Scientist: The target is an AB hydrolase-1 domain-containing protein: MRAESRPTFVFVHGGSSNARAWGPLQNELALLGHRSHAVDLPGHGDRAGGPAAYFRQPQDVAALAAAPSPVRGVTLQDNVRHVAGVVRRLAELGPVVLVGNSLGGLTISAVANAVPDLLDRVVYLSALCLADPAMLTGPWDVVDDNLLDAAAARIAVPGVRDPGVTRLNWRAAHADAGLFAELKAAIMADADDHLFRVLLDSLDPDENHSVLEPAAVVRADGWGRVPHTYVRLSEDRAITPAVQDFMIRKADEVTPGNPFEVRTVAASHVGYFSRPEVFARLLADLV

The starting minibinder is: SIEEEAKKAAKEFLKYVEEHGGKVTVELFLKFVKKKGYHPTFFYIALQSYVLNYGDELKEEMK

The two are predicted to dock like this:
Amino acid sequence: MRAESRPTFVFVHGGSSNARAWGPLQNELALLGHRSHAVDLPGHGDRAGGPAAYFRQPQDVAALAAAPSPVRGVTLQDNVRHVAGVVRRLAELGPVVLVGNSLGGLTISAVANAVPDLLDRVVYLSALCLADPAMLTGPWDVVDDNLLDAAAARIAVPGVRDPGVTRLNWRAAHADAGLFAELKAAIMADADDHLFRVLLDSLDPDENHSVLEPAAVVRADGWGRVPHTYVRLSEDRAITPAVQDFMIRKADEVTPGNPFEVRTVAASHVGYFSRPEVFARLLADLV
Amino acid sequence: SIEEEAKKAAKEFLKYVEEHGGKVTVELFLKFVKKKGYHPTFFYIALQSYVLNYGDELKEEMK
């Protein structure tokens, strides 16, 4: 079957993240002979880098609050346009497997709605999957005892004048042992402190949560035509297993003839960063 | 729209704050979010875009 190209994995990051988070996983996939591409969504990572005030030492809090955001005005459609453009080019080389984590679930869902014929599979690494317009705001019929909301609220930067934008001062955790511990417990409890410091330095401060739009709600006639996998992270304290299971169940109601293929990994919210060899083998087995 | 729902949620939270001592705290905000069952992403829109960033303007609108 040498005439048939191996699939390309396309990685879409979550909130406050960027393409760099996928590097360890991409390295492990390369060792298994698999091609991959990680995007920076508009205003993230190498496409922006965050405001200068965020990187200053010591940080100037007033300047940080006043700085314009690189994600100002970014929409879900902007994310979809960017990712679909990448997918179209890579589809010329062979099958495409689209992979998202966390908030990136909204983007991969909308892409799968828009261009289902370009995708061989869509994969959710403890990513948001909204099966019903009511899920855009809630309430959800599930107990959510996550640790992320409390920890993130402690690092929220007030006064940012860009609507829909959250700005989180991840770097504050380096100097505050309690805050460091709370954030680590929520995001990367399964790895050592050194690796979590590496993650903290890689994160973007800004995210535009206005990307939470109806177009992210999965549709039977779009997303439902694509084989889809949910990688359930049993140790995730940001998007807990109960919330993951709730989303899987609701999505299966949309396409009962094409249910999620579910794989469970004992890993934290960013397990693909902390345990990359495990996730590389898992993804390789899907193709 | 999600923006209008987020603004409404922020106004409800500010009323909740007044009923519980008048100070915005992380603990009080988390109690409110859990009481209402808001989705986490929607919670961040309400918190940042309206409470933390535009709270004074929003209070003027509520008068």

Structures and binding effects alike are computed predictions, not measurements.

Is it true that aspartate in place of the binder's Glu57 leaves binding unaffected?

Colleague: Yes, predicted binding is essentially unaffected. This residue on the third helix forms a salt bridge with target Arg161, and the shorter aspartate keeps it, so either acid seems to serve. A few contacts elsewhere disappear, and the starting design remains our reference for comparison.

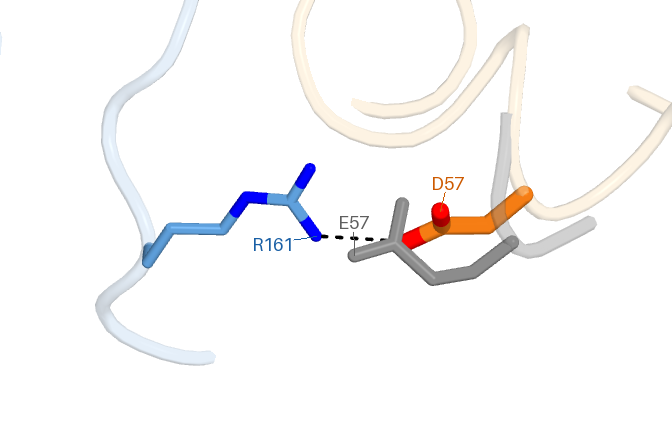
Aspartate (orange) in place of binder Glu57 (gray), with target Arg161 (blue). In every panel, a dashed line is a polar contact in that particular model; the text goes by what most predictions agree on, which may be fewer bonds.

Scientist: Suppose we put asparagine in place of Pro40. What happens to binding?

Colleague: It is predicted to increase. The proline, in a binder loop, only grazes target Asp144 and Asp149. Asparagine hydrogen-bonds to the backbone of target Met135 and Leu136 and rests against Trp140. Its amide can donate hydrogen bonds, which proline cannot, and that probably helps. The binder also shifts, moving its Phe42 from target Thr137 to Leu103 and Leu128. This design becomes the reference.

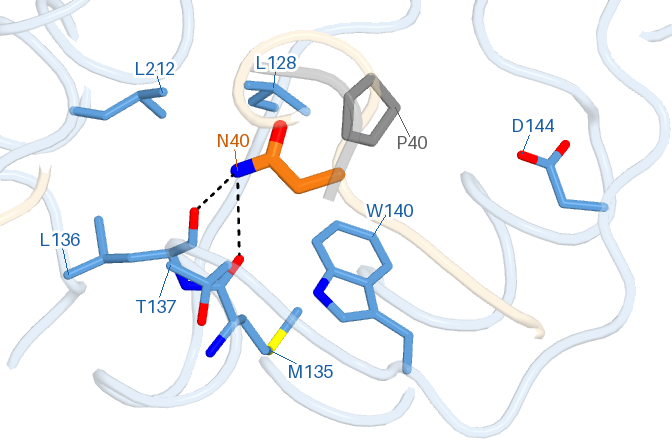
Asparagine in place of binder Pro40, with target residues including Met135, Leu136, Trp140 and Asp144.

Scientist: Will the target be bound less tightly with leucine in place of Ala6?

Colleague: No, more tightly, according to the prediction. Alanine, on the binder's first helix, makes no consistent contact, whereas leucine reaches target His209. The longer nonpolar side chain plausibly fills space beside that ring. Binder Leu52 also gains a backbone hydrogen bond with target Gly159. Leu6 joins Asn40 in the reference.

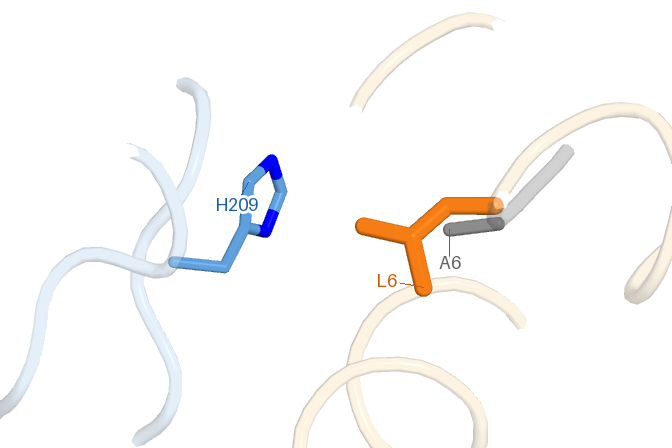
Leucine in place of binder Ala6, with target His209.

Scientist: Is binding unaffected by glutamine in place of Ala46?

Colleague: No, predicted binding drops sharply. Both residues touch target His209 from the third helix, but with glutamine, binder Leu6 loses His209, and binder Ile2 and Asn40 lose contacts too. A polar amide may be poorly accommodated here, unsettling its neighbours. The reference keeps alanine.

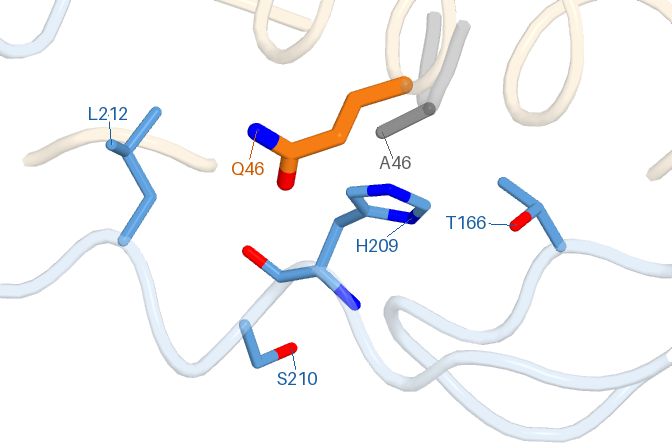
Glutamine in place of binder Ala46, with target Thr166, His209, Ser210 and Leu212.

Scientist: What happens to binding with histidine in place of Glu5?

Colleague: It stays put in the prediction. Either side chain lies against target Thr137 from the first helix, suggesting that this contact needs no negative charge. In the binder's loop, Tyr38 takes over from His39 in bonding to the backbone of target Trp140. The mutation is not carried forward.

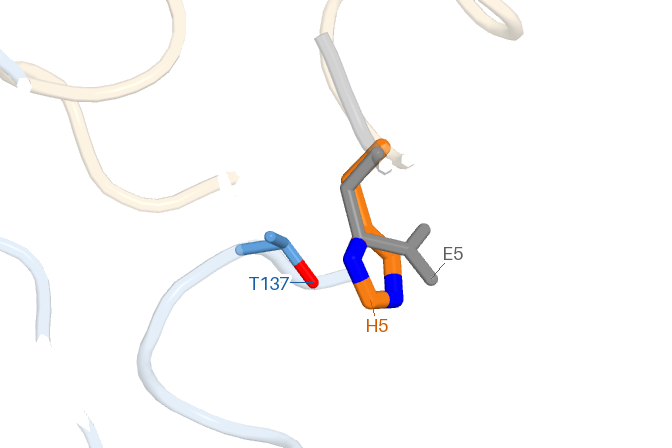
Histidine in place of binder Glu5, with target Thr137.

Scientist: Will the target be held less tightly with methionine in place of Glu5?

Colleague: No, it is expected to be held about equally tightly. Methionine only brushes target Thr137 and Leu212, so its nonpolar chain apparently finds little to cover, and loosening the Thr137 contact seems to cost little. Glu5 stays.

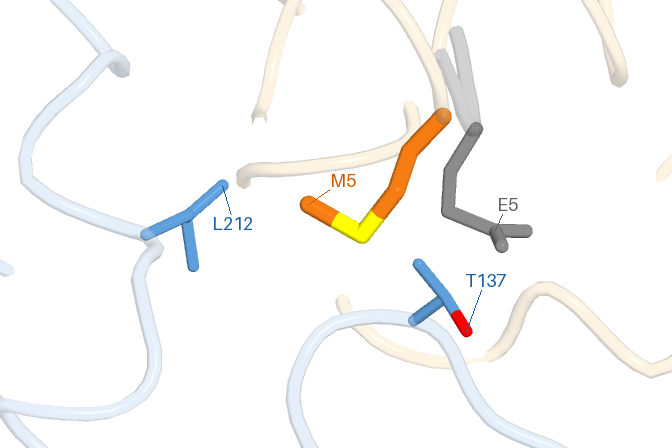
Methionine in place of binder Glu5, with target Thr137 and Leu212.

Scientist: Is it true that phenylalanine in place of Ala46 leaves binding unchanged?

Colleague: Yes, essentially unchanged, as modelled. The ring keeps target His209 and adds Thr166, Glu207, Val211 and Leu212, while binder His39 and Asn40 lose contacts, perhaps cancelling the gain. Since a large ring fits, glutamine's problem is more likely polarity than size. The reference is unchanged.

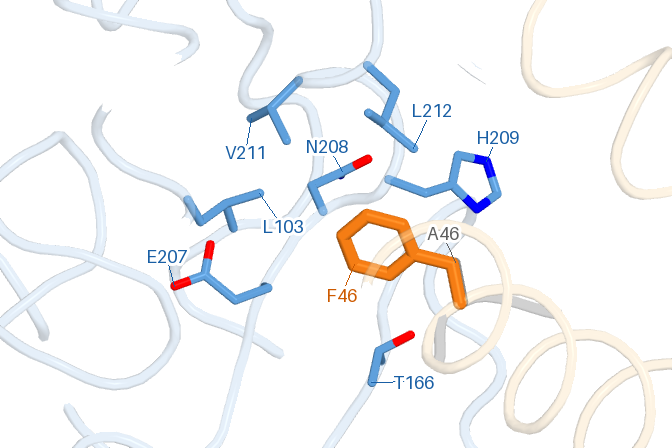
Phenylalanine in place of binder Ala46, with target residues including Thr166, Glu207, His209, Val211 and Leu212.

Scientist: Say we introduce glutamine in place of Thr41. What does binding do?

Colleague: Computed binding holds steady. Threonine, early in the third helix, touches target Leu148 and hydrogen-bonds to Asp149. The longer glutamine bonds to the backbone of target Ala238 instead, and nearby contacts rearrange. It looks like an even trade, and Thr41 stays.

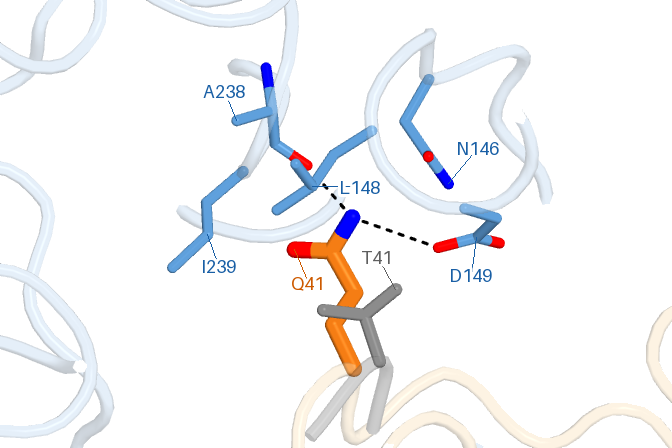
Glutamine in place of binder Thr41, with target residues including Leu148, Asp149 and Ala238.

Scientist: Will binding be weaker with proline in place of Ser49?

Colleague: Yes, it is predicted to be far weaker. Serine sits against target Thr166, while proline hardly reaches that residue or Ala156. Binder Gln48 loses its hydrogen bond to target Ala153, and binder Leu52 comes away from Ala156. Proline lacks the backbone NH that a helix relies on, so it probably distorts the third helix. The reference keeps serine.

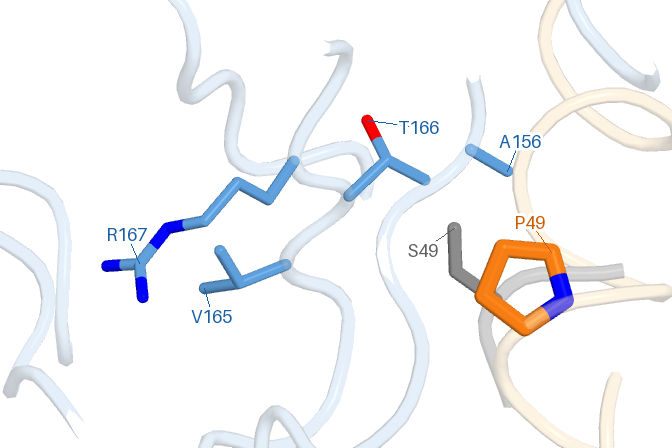
Proline in place of binder Ser49, with target Ala156, Val165, Thr166 and Arg167.

Scientist: Does isoleucine in place of Phe43 leave binding as it is?

Colleague: No, modelled binding falls steeply. Phenylalanine, on the third helix, leans on target Thr137, whereas isoleucine only skims Leu136, Thr137 and Leu212. Binder His39 and Asn40 also lose hydrogen bonds to the target backbone. The shorter, branched side chain may fail to support that loop as the ring does. Phe43 stays.

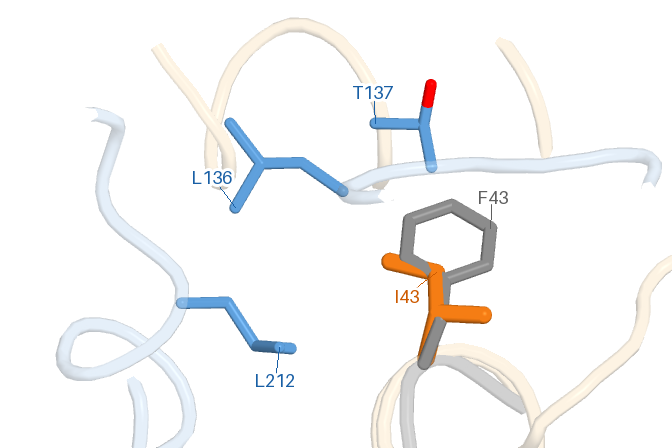
Isoleucine in place of binder Phe43, with target Leu136, Thr137 and Leu212.

Scientist: And what happens with asparagine in place of Phe43?

Colleague: Predicted binding decreases greatly. Asparagine meets target His209 instead of Thr137, and binder Ile2, Leu6 and Leu30 each lose a contact. With both a nonpolar and a polar replacement faring badly, the ring's size and shape seem to matter. The reference is unchanged.

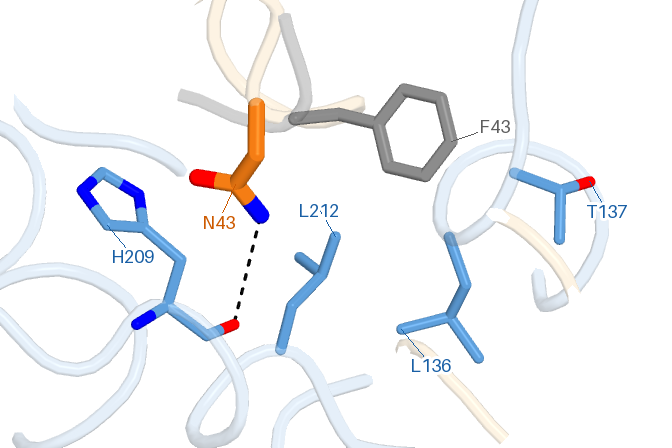
Asparagine in place of binder Phe43, with target Leu136, Thr137, His209 and Leu212.

Scientist: Will the target be bound less tightly with tyrosine in place of Asn53?

Colleague: Yes, much less tightly in the prediction. From the third helix, asparagine hydrogen-bonds to the backbone of target Gly159, Val160 and Val165. Tyrosine lies along target Pro158 to Val160 and bonds to the backbone of Val157 instead. A compact amide both donates and accepts hydrogen bonds close to the helix, an arrangement that the bulky ring probably cannot reproduce. Asn53 is retained.

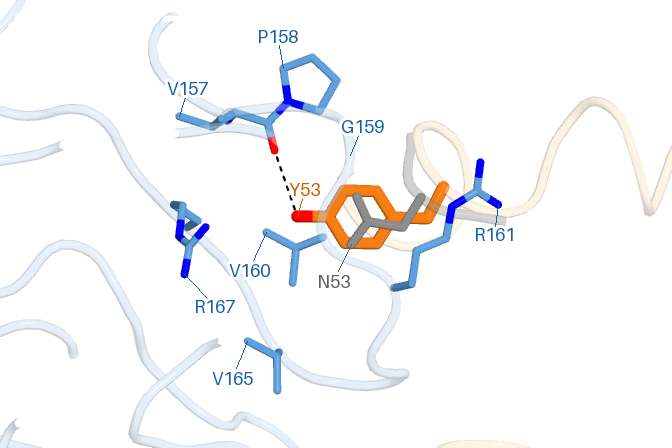
Tyrosine in place of binder Asn53, with target residues including Val157, Pro158, Gly159, Val160 and Val165.

Scientist: Is it true that phenylalanine in place of Gln48 makes no difference to binding?

Colleague: No, binding is predicted to rise. Glutamine, on the third helix, touches target Ala153 and hydrogen-bonds to its backbone. Phenylalanine gives up that bond but covers both Ala153 and Ala156, a small nonpolar patch that likely suits a ring better. Binder Phe29 also reaches Ala153, and binder Tyr38 replaces His39 in bonding to target Trp140. This design becomes the reference.

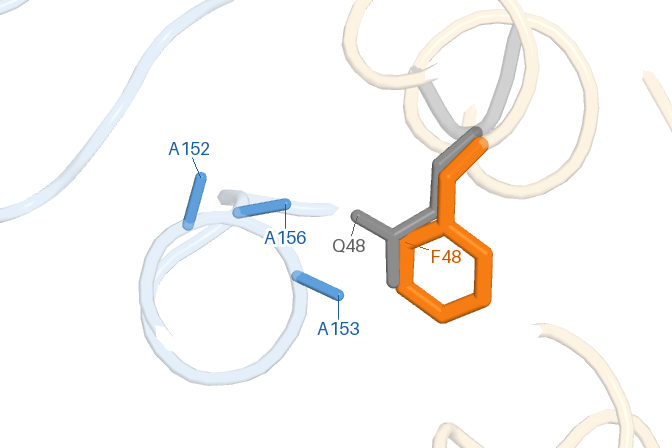
Phenylalanine in place of binder Gln48, with target Ala152, Ala153 and Ala156.

Scientist: On this reference, suppose we put phenylalanine in place of Ala46. What happens?

Colleague: Predicted binding stays about level. The ring again extends beyond target His209 to Thr166, Glu207, Val211 and Leu212. Binder Ser49 gains a hydrogen bond to Thr166, while binder Phe29 loses target Ala153. The contacts don't explain why the wider coverage brings no benefit. Ala46 stays.

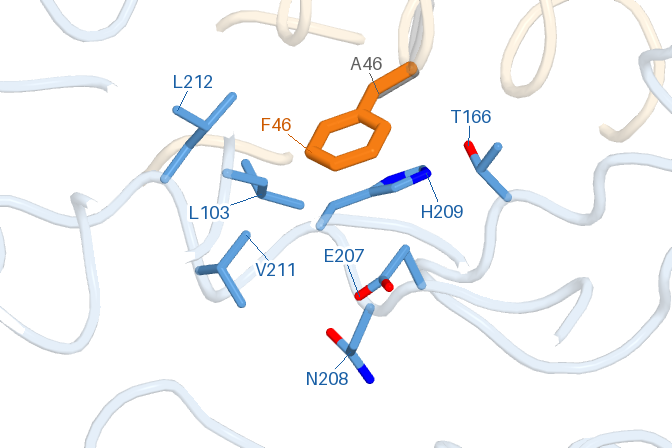
Phenylalanine in place of binder Ala46, with target residues including Thr166, Glu207, His209, Val211 and Leu212.

Scientist: Will binding be looser with isoleucine in place of Leu30?

Colleague: No, it is computed to be about as tight. Both isomers rest against target Asp149 and Ala150 from the second helix, with a few contacts exchanged elsewhere. Branching seems to matter little here, and the reference keeps leucine.

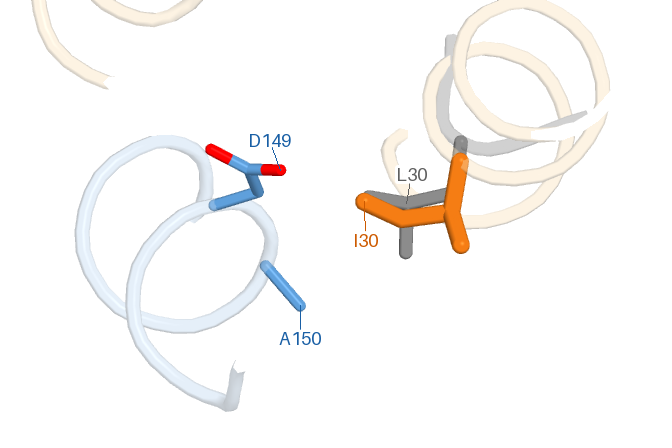
Isoleucine in place of binder Leu30, with target Asp149 and Ala150.

Scientist: Which design comes out best overall?

Colleague: The one carrying Leu6, Asn40 and Phe48. Its predicted binding is far better than the starting design's, and its interface is modelled with confidence. Its sequence is: SIEEELKKAAKEFLKYVEEHGGKVTVELFLKFVKKKGYHNTFFYIALFSYVLNYGDELKEEMK

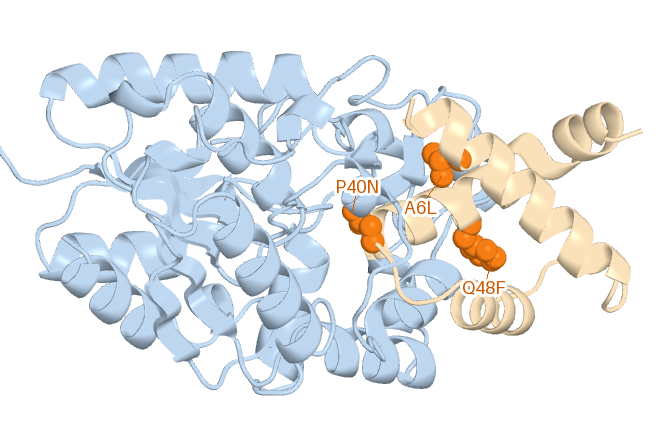
The whole final complex, with the target pale blue, the binder pale orange and the mutated side chains Leu6, Asn40 and Phe48 as orange spheres.

Scientist: So what does this target want from a binder?

Colleague: The predictions favor compact amides where the target offers backbone: binder Asn40 at target Met135 and Leu136, and binder Asn53 at target Gly159, Val160 and Val165. They also favor nonpolar packing, with leucine at binder position 6 against target His209, and aromatic rings at binder positions 43 and 48 against target Thr137 and the Ala153 and Ala156 patch, respectively.

Binder positions 5, 30, 41 and 57 tolerate the alternatives tried, and position 46 accepts alanine or phenylalanine, so extra contacts alone need not improve predicted binding. The predictions argue against polar glutamine at 46, proline within the helix at 49, a smaller side chain replacing the ring at 43, and a bulky ring replacing the amide at 53.